Nanobody design review for an Imm10 family immunity protein

The target is an Imm10 family immunity protein from an unclassified Streptomyces.

Target sequence: MSESRQWEVRTVTSSPNVPDDCFVVGISEDTEGSERYFIFQSRLSAPSAQARRLEMDSYCTVTESGDVNYGGLENVVITPASITLYFNEEAVEELSLSGRRVTLGLAPEVDVPLLVSGLRKVLFYGNAEKHPRFHDPFEEG

Starting nanobody, numbered sequentially along the chain rather than by an antibody scheme: QLQLVESGGGLVQAGGSMRLSCAASRNIRVFVVGWHRQAPGKQRELVAKILLIDTYYADSVKGRFTISRDNTKNTVYLQMNSLKVEDTAVYYCAARLNAFTGEYWGQGTQVTVSS

This is the structural model for those sequences.
């Protein structure tokens, strides 16, 4: 049996963190990250040789359990009311997901343009072989 | 909620070594975890931090202090070698997620370096 995670995004963050050399997009159930969340994180600088050797040369996905996966999204679909994340099998295992498809609601207060712009930046960092297909409600094609 | 508990502090002679531990109540693999210190009459300062595989050290401790983590124990360590009297301070563990505003602090552990 496989079940997708079903909760509502109420907080979206999208910003660089220069002191930590990272760009971060967070989607969460609460403002403090104390409940359920996904964090998508990349560096600001190009991947290091060490990062490439360790296959850490893409964005990573982080969940509230502390699990981490690098570059495991295949497809992202955003509508005004939802975000659907399609993960590969490795990501399902590494992130302890119940299935490959995760659909979350977007609360009315969520800034969807911010979410779209942030995800397009973070998910397309580094290793192009790991970049997902991306569809959003503002796109003609 | 995240709770952080420091341990390992105490009295040590100059030139000695000490290891501090920061035990977390849950997995902190992806948190930015830092050691900070505050000497009497001074402002709290960042000593070292770790984010995934990247580490940072203040110039005053480079080469002497090492931050590391054991994700199976939800613990971050600060190995302090070649201790100096000026390293005397209360050492605090702090953790934060870059995506969110939450920041969590331990209660601190005293390190006293005697000459």
């Amino acid at each position: 049996m496989s079940e997708s995670r079903q909760w509502e995004v109420r907080t979206v963050t999208s910003s660089p963190n220069v002191p930590d050399d990272c760009f971060v997009v967070g989607i969460s159930e609460d403002t403090e990250g104390s409940e359920r969340y996904f964090i998508f994180q990349s560096r600001l600088s190009a991947p290091s040789a060490q990062a490439r050797r360790l296959e850490m040369d893409s964005y990573c996905t982080v969940t509230e359990s502390g699990d981490v996966n690098y570059g495991g999204l295949e497809n992202v679909v955003i509508t005004p009311a939802s975000i659907t994340l399609y993960f590969n099998e490795e990501a399902v295992e590494e992130l302890s997901l119940s299935g490959r498809r995760v659909t979350l609601g977007l609360a009315p207060e969520v800034d969807v343009p911010l979410l779209v712009s942030g995800l397009r930046k973070v998910l397309f960092y580094g290793n192009a072989e790991k970049h997902p297909r991306f569809h959003d409600p503002f796109e003609e094609g | 909620q995240l709770q952080l508990v420091e341990s390992g502090g105490g009295l040590v002679q100059a030139g000695g070594s000490m290891r501090l531990s920061c035990a977390a109540s849950r997995n902190i693999r992806v948190f930015v975890v830092g050691w900070h210190r505050q000497a009497p009459g001074k402002q709290r300062e960042l000593v070292a931090k770790i984010l995934l595989i990247d580490t940072y050290y203040a110039d005053s401790v480079k080469g002497r202090f090492t931050i590391s983590r054991d994700n199976t124990k939800n613990t971050v360590y600060l190995q302090m070698n070649s201790l100096k009297v000026e390293d005397t301070a209360v050492y605090y563990c702090a953790a934060r997620l870059n995506a969110f505003t939450g920041e969590y602090w331990g209660q601190g552990t005293q390190v006293t370096v005697s000459s």

Every structure and outcome here is computed, and none has been measured in the laboratory.

The first candidate makes Lys49Pro in CDR2 of the starting design, which is the template until a candidate outranks it. Lys49 forms a salt bridge with target Asp20 and a hydrogen bond to the backbone of target Pro19. The variant is predicted to associate far less readily than the template. No reliable pose emerges, but proline has neither a charge nor a hydrogen-bond donor, so it probably forfeits both links and may also distort the backbone.

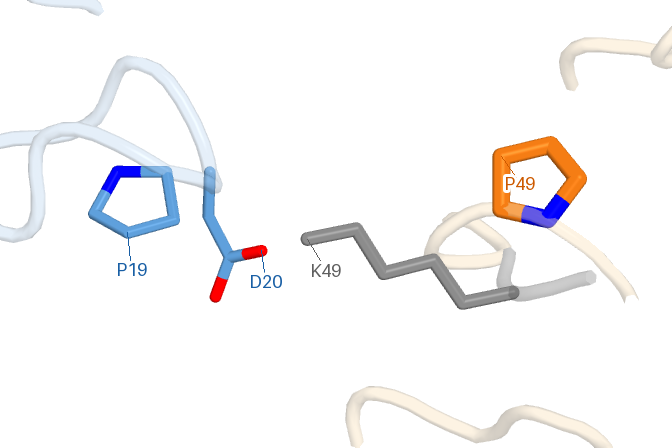
Lys49Pro is laid onto the template's pose beside target Pro19 and Asp20, with the old side chain gray, the new one orange and target residues blue. Here and below, any dashes link polar atoms that lie close in one sampled model; only those that persist from model to model count as bonds in the text.

Leu51Asn changes a CDR2 residue that only grazes target Asp20 and Gln41. Predicted binding hardly changes, and the template stays. Asparagine still brushes Asp20, while binder Lys49 loses its hydrogen bond and binder Asn98 some packing. The contacts do not explain why these losses cost so little.

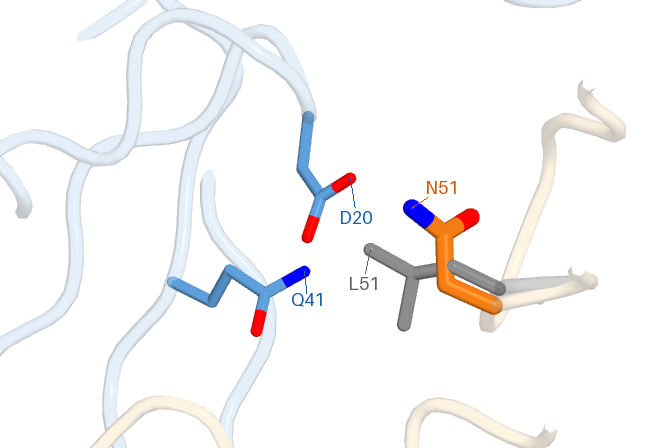
Leu51Asn is shown with target Asp20 and Gln41.

Leu52Gly in CDR2 comes together with Ala99Phe in CDR3. Leu52 lightly touches target Gln41, Cys60 and Tyr70, while Ala99 rests on target Ile39 and hydrogen-bonds through its backbone to target Thr13. Carrying both, the binder is expected to attach less firmly. It cannot be placed with confidence, so the cause could be the lost leucine, the added ring or both.

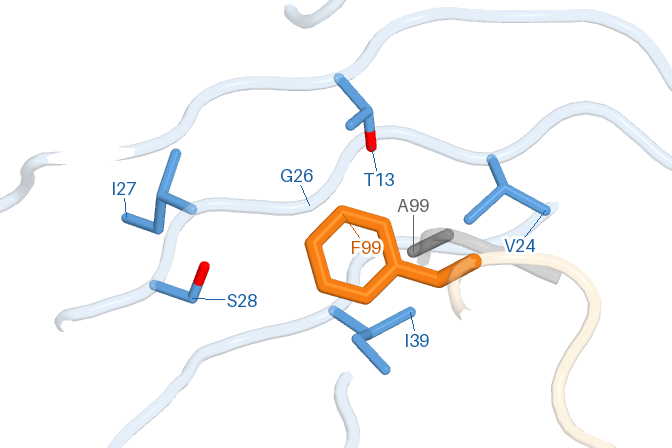
Ala99Phe is shown among target Thr13, Val24, Gly26, Ile27, Ser28 and Ile39.

The next candidate combines Val30Gly in CDR1 with Asn98Ser in CDR3. Val30 sits against target Val62, and Asn98 hydrogen-bonds to target Asn17 and Asp20 while touching Cys22 and Val24. In the modelled complex, this variant binds far more favorably and becomes the template, with both mutations carried forward.

Ser98 keeps only the bond to target Asp20, and Gly30 makes little contact. Nearby, however, binder Arg26 gains a hydrogen bond to the backbone of target Glu64, and binder Asn27 gains bonds to target Asp67 and the Gly66 backbone. A small, flexible glycine may let CDR1 settle against this target loop, although neither mutation can be credited alone.

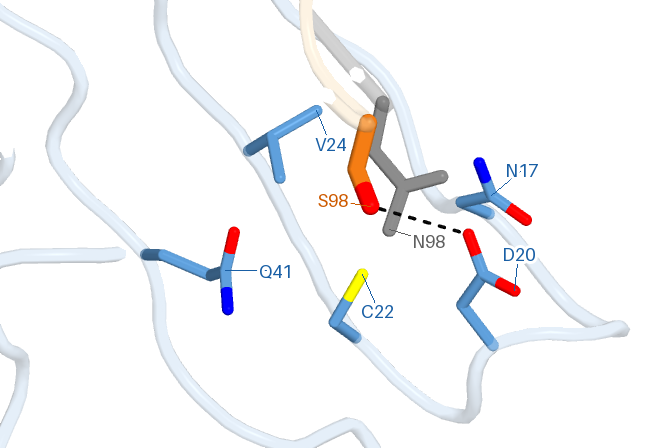
Asn98Ser is shown with target Asn17, Asp20, Cys22, Val24 and Gln41.

Arg29Met and Arg96Gln replace a CDR1 arginine lying against target Val68 and a CDR3 arginine salt-bridged to target Asp20. Our model suggests that the pair greatly hinders recognition. Met29 still reaches Val68, but Gln96 finds no lasting partner, and binder Ser98 switches its hydrogen bond from target Asp20 to Gln41. The loosened hold on Asp20 is the likelier cause, though the mutations are not separated here.

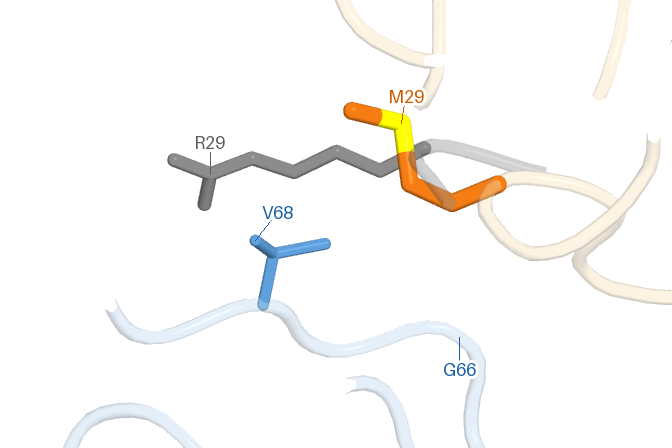
Arg29Met is shown beside target Gly66 and Val68.

Ser98Pro and Ala99Phe alter neighbors in CDR3. Ser98 hydrogen-bonds to target Asp20, while Ala99 bonds to target Thr13 and rests on Val24 and Ile39. The variant is predicted to associate less readily than the template. Pro98 meets target Cys22 and Phe99 spreads across the target's strands, but both hydrogen bonds disappear and binder Phe100 loses target Ser28. The extra packing apparently fails to repay those losses.

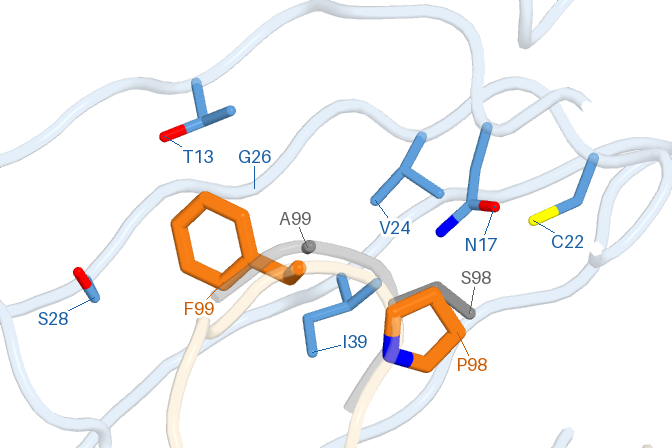
Ser98Pro and Ala99Phe are shown with target Thr13, Asn17, Cys22, Val24, Gly26, Ser28 and Ile39.

Arg96Asn, on its own, changes the CDR3 arginine that pairs with target Asp20. It hurts predicted binding. Asn96 makes no stable contact, and binder Asn27 loses its bond to target Asp67. A short, neutral amide probably cannot stand in for a long cation reaching toward a carboxylate.

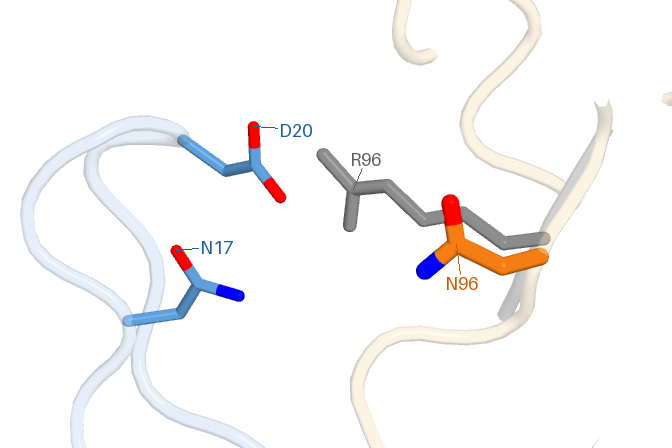
Arg96Asn is shown near target Asn17 and Asp20.

Leu52Gly now appears alone, in a template where Leu52 lies against target Val68. With this mutation, the binder is expected to attach less firmly. Gly52 merely brushes target Met56, and binder Arg29 also loses contact with target Val68. The leucine likely provides nonpolar cover for this patch, which glycine has no side chain to supply.

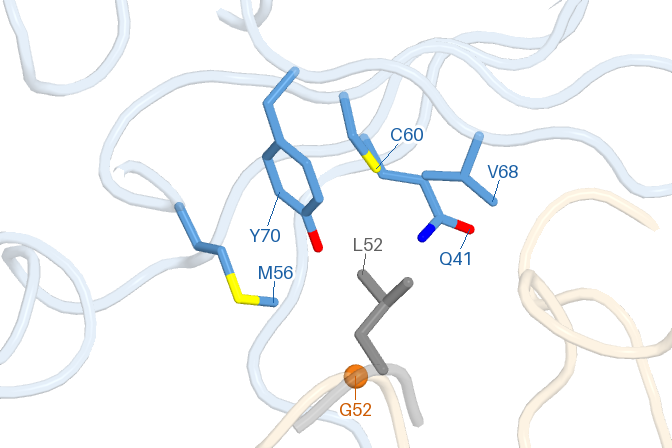
Leu52Gly is shown with target Gln41, Met56, Cys60, Val68 and Tyr70.

Asn27Tyr changes the CDR1 residue that rests on target Gly66 and hydrogen-bonds to its backbone and to target Asp67. In the computed complex, the variant binds less favorably than the template. Tyrosine keeps the packing but makes neither bond, suggesting that this target loop needs the compact amide's geometry more than added surface.

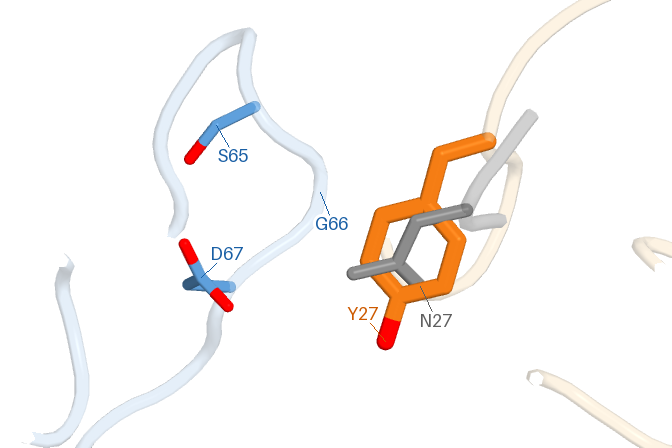
Asn27Tyr is shown beside target Ser65, Gly66 and Asp67.

Phe31Trp enlarges a CDR1 aromatic residue in faint contact with target Tyr37. Our model suggests that recognition is essentially unaffected, and the template is retained. Trp31 has no persistent target contact, so this position probably contributes little directly.

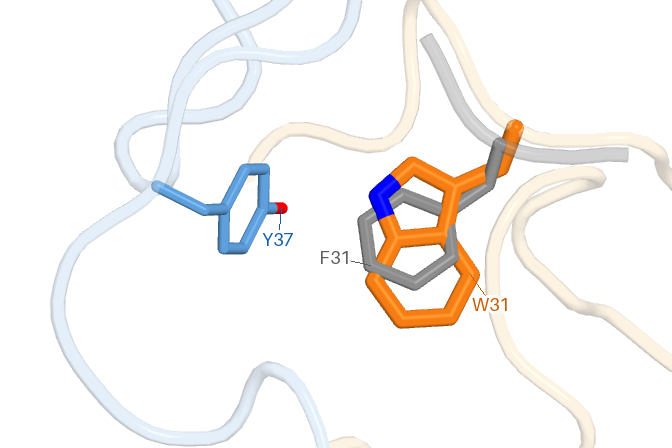
Phe31Trp is shown near target Tyr37.

Arg26Leu and Gly30Thr both fall in CDR1. Arg26 hydrogen-bonds to the backbone of target Glu64, and Gly30 skims target Val62, Gly66 and Val68. The variant is predicted to associate far less readily. Thr30 packs against both valines, but Leu26 has no lasting contact and binder Asn27 loses its bonds to target Gly66 and Asp67. Those bonds are also absent with valine at binder position 30, so a branched side chain there may displace the loop, though losing Arg26 could matter as much.

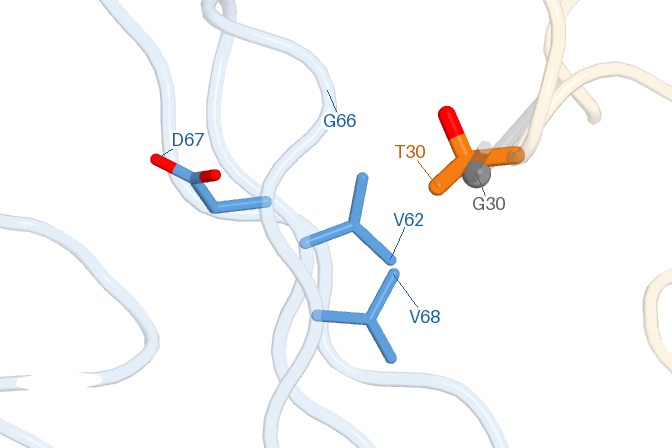
Gly30Thr is shown with target Val62, Gly66, Asp67 and Val68.

Gly30Phe is paired with Val32Asn, changing the same glycine and a CDR1 valine that just reaches target Asp20. Together they severely hurt predicted binding. With no dependable pose, the new contacts are unknown. Crowding by the ring would fit a need for little bulk at binder position 30, but Asn32 may share the blame.

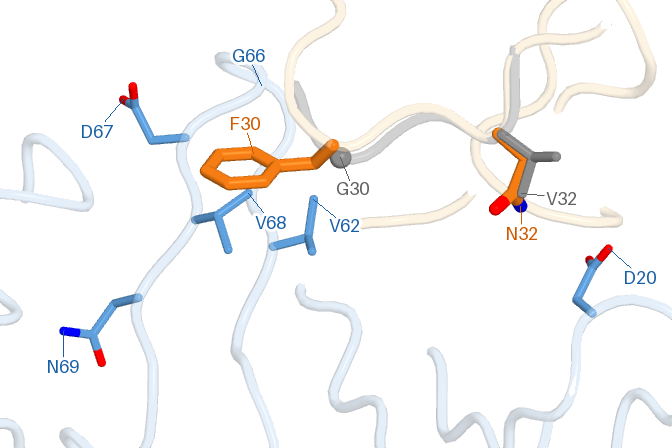
Gly30Phe and Val32Asn are laid onto the template's pose near target Asp20, Val62 and Gly66 through Asn69.

Ala99Phe returns with Thr101His in CDR3. Ala99 contacts target Thr13, Val24 and Ile39, while Thr101 grazes target Thr31 and Glu32. Carrying these mutations, the binder is expected to attach far less firmly. His101 finds no steady partner. Phe99 loses the backbone hydrogen bond and lies on a patch including target Ser28 and Ile39, both of which binder Phe100 gives up. The adjacent rings may compete for one surface, although Ala99Phe is not isolated.

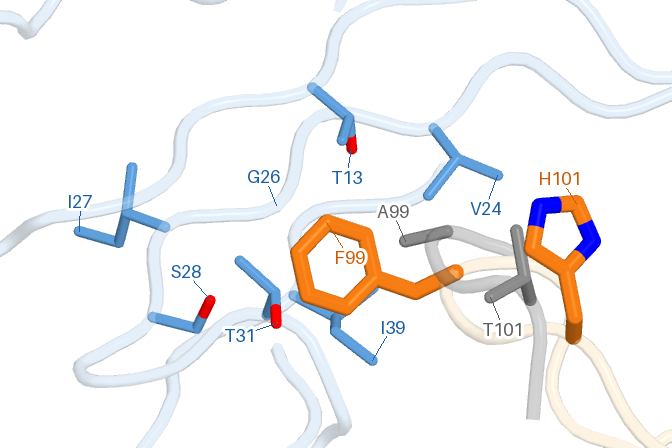
Ala99Phe and Thr101His are shown with target Thr13, Val24, Gly26, Ile27, Ser28, Thr31 and Ile39.

Leu52Ile and Gly102Tyr change the leucine on target Val68 and a CDR3 glycine at the fringe of target Glu32. In the modelled complex, the variant binds about as favorably as the template and is not carried forward. Ile52 shifts onto target Met56, and Tyr102 remains marginal. One nonpolar contact seems to substitute for another.

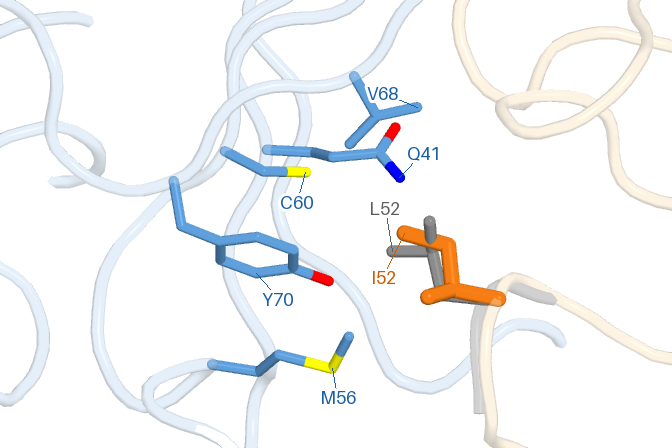
Leu52Ile is shown with target Gln41, Met56, Cys60, Val68 and Tyr70.

Arg96Lys revisits the CDR3 partner of target Asp20. Our model suggests that it leaves recognition about the same, so the template keeps arginine. Lysine preserves the salt bridge. Set beside the asparagine and glutamine variants, this points to a positive charge on a long side chain as the feature that matters.

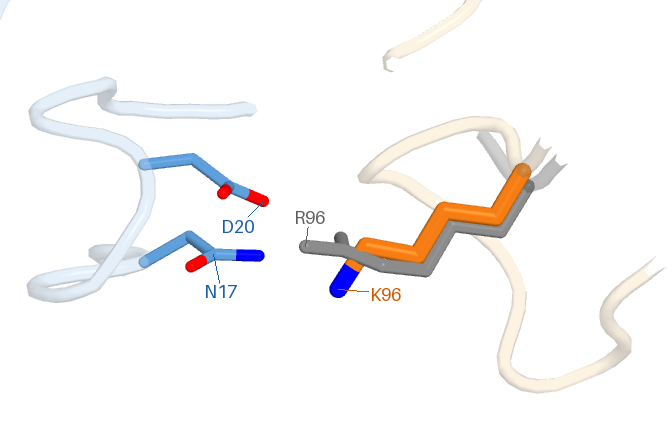
Arg96Lys is shown near target Asn17 and Asp20.

Arg29Tyr and Leu52Asp replace binder residues that both lean on target Val68. The variant is predicted to associate far less readily than the template. No trustworthy pose is available. Burying aspartate's charge against a nonpolar patch would plausibly be costly, but the tyrosine's share is unknown.

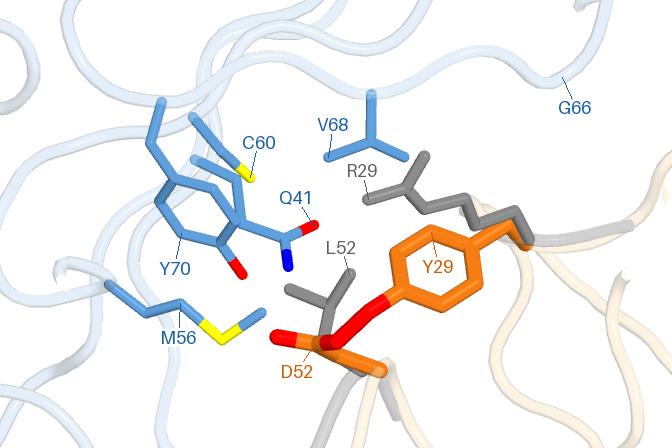
Arg29Tyr and Leu52Asp are laid onto the template's pose with target Gln41, Met56, Cys60, Gly66, Val68 and Tyr70.

Phe100Leu changes the CDR3 ring that lies across target Gly26, Ser28, Glu32, Gly33, Tyr37 and Ile39. It greatly hurts predicted binding. Leucine loses Gly26 and Ser28 while keeping the rest, and a new backbone hydrogen bond between binder Thr101 and target Thr31 does not compensate. The target's small residues probably leave a hollow that a broad, flat ring fills better.

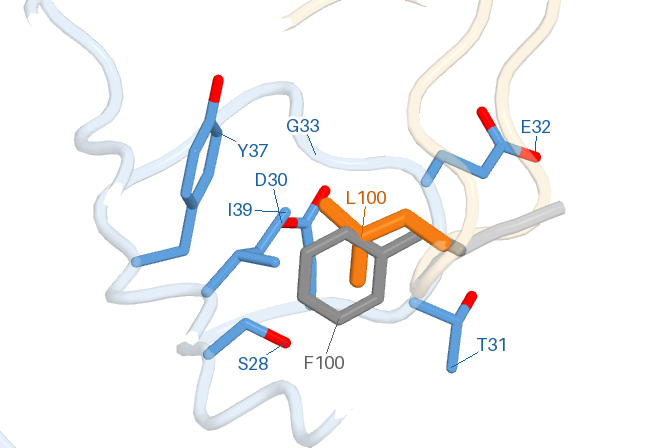
Phe100Leu is shown among target Ser28, Asp30, Thr31, Glu32, Gly33, Tyr37 and Ile39.

Arg29Glu reverses the charge of the CDR1 residue resting on target Val68. Carrying it, the binder is expected to attach more firmly, and this candidate becomes the template. Glu29 keeps the Val68 contact but sits near the like-charged target Asp67, and binder Ala99 loses its packing on target Val24. These contacts do not explain the gain.

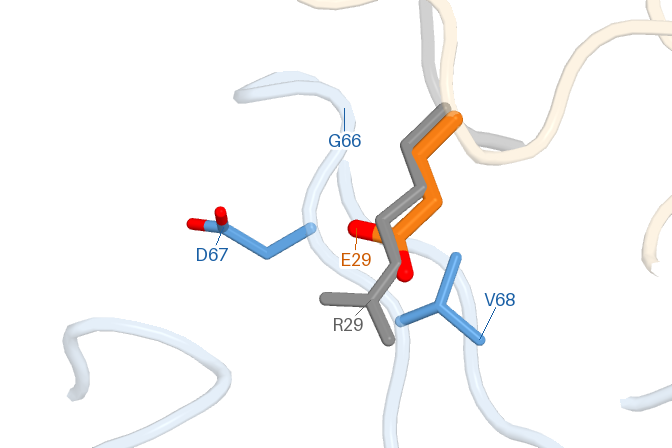
Arg29Glu is shown beside target Gly66, Asp67 and Val68.

The best design overall carries Arg29Glu, Val30Gly and Asn98Ser. It is predicted to bind far better than the starting nanobody, and its interface is modelled with confidence.

Final sequence: QLQLVESGGGLVQAGGSMRLSCAASRNIEGFVVGWHRQAPGKQRELVAKILLIDTYYADSVKGRFTISRDNTKNTVYLQMNSLKVEDTAVYYCAARLSAFTGEYWGQGTQVTVSS

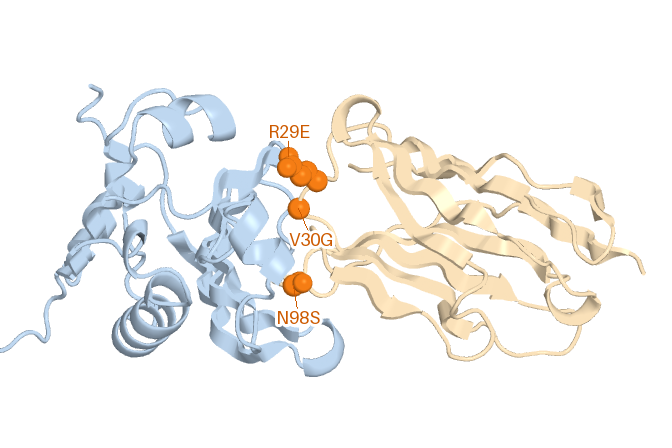
The whole final complex is shown with the target pale blue, the binder pale orange and Arg29Glu, Val30Gly and Asn98Ser marked by orange spheres.

The predictions favor a binder that surrounds target Asp20 with positive charge and hydrogen bonds, using Lys49, arginine or lysine at 96, and Ser98. They also favor Phe100 on the surface around target Tyr37 and Ile39, supported by binder Leu97 and a small Ala99. In CDR1, the preferred arrangement has Arg26 and Asn27 bonding to the target stretch from Glu64 to Asp67, with glycine at binder position 30 and, for unclear reasons, glutamate at 29. In CDR2, position 52 does best with leucine or isoleucine. Binder Ile53 packs around target Leu54, and binder Asp54 pairs with target Arg43, though neither is varied here.

The predictions argue against proline at binder position 49, tyrosine at 27, glycine at 52, a neutral amide at 96 and leucine at 100. Bulk at 30 or 99 and aspartate at 52 also look unfavorable, on evidence from paired mutations only. Binder positions 31, 51 and 102 accept the substitutions tried, with no predicted gain.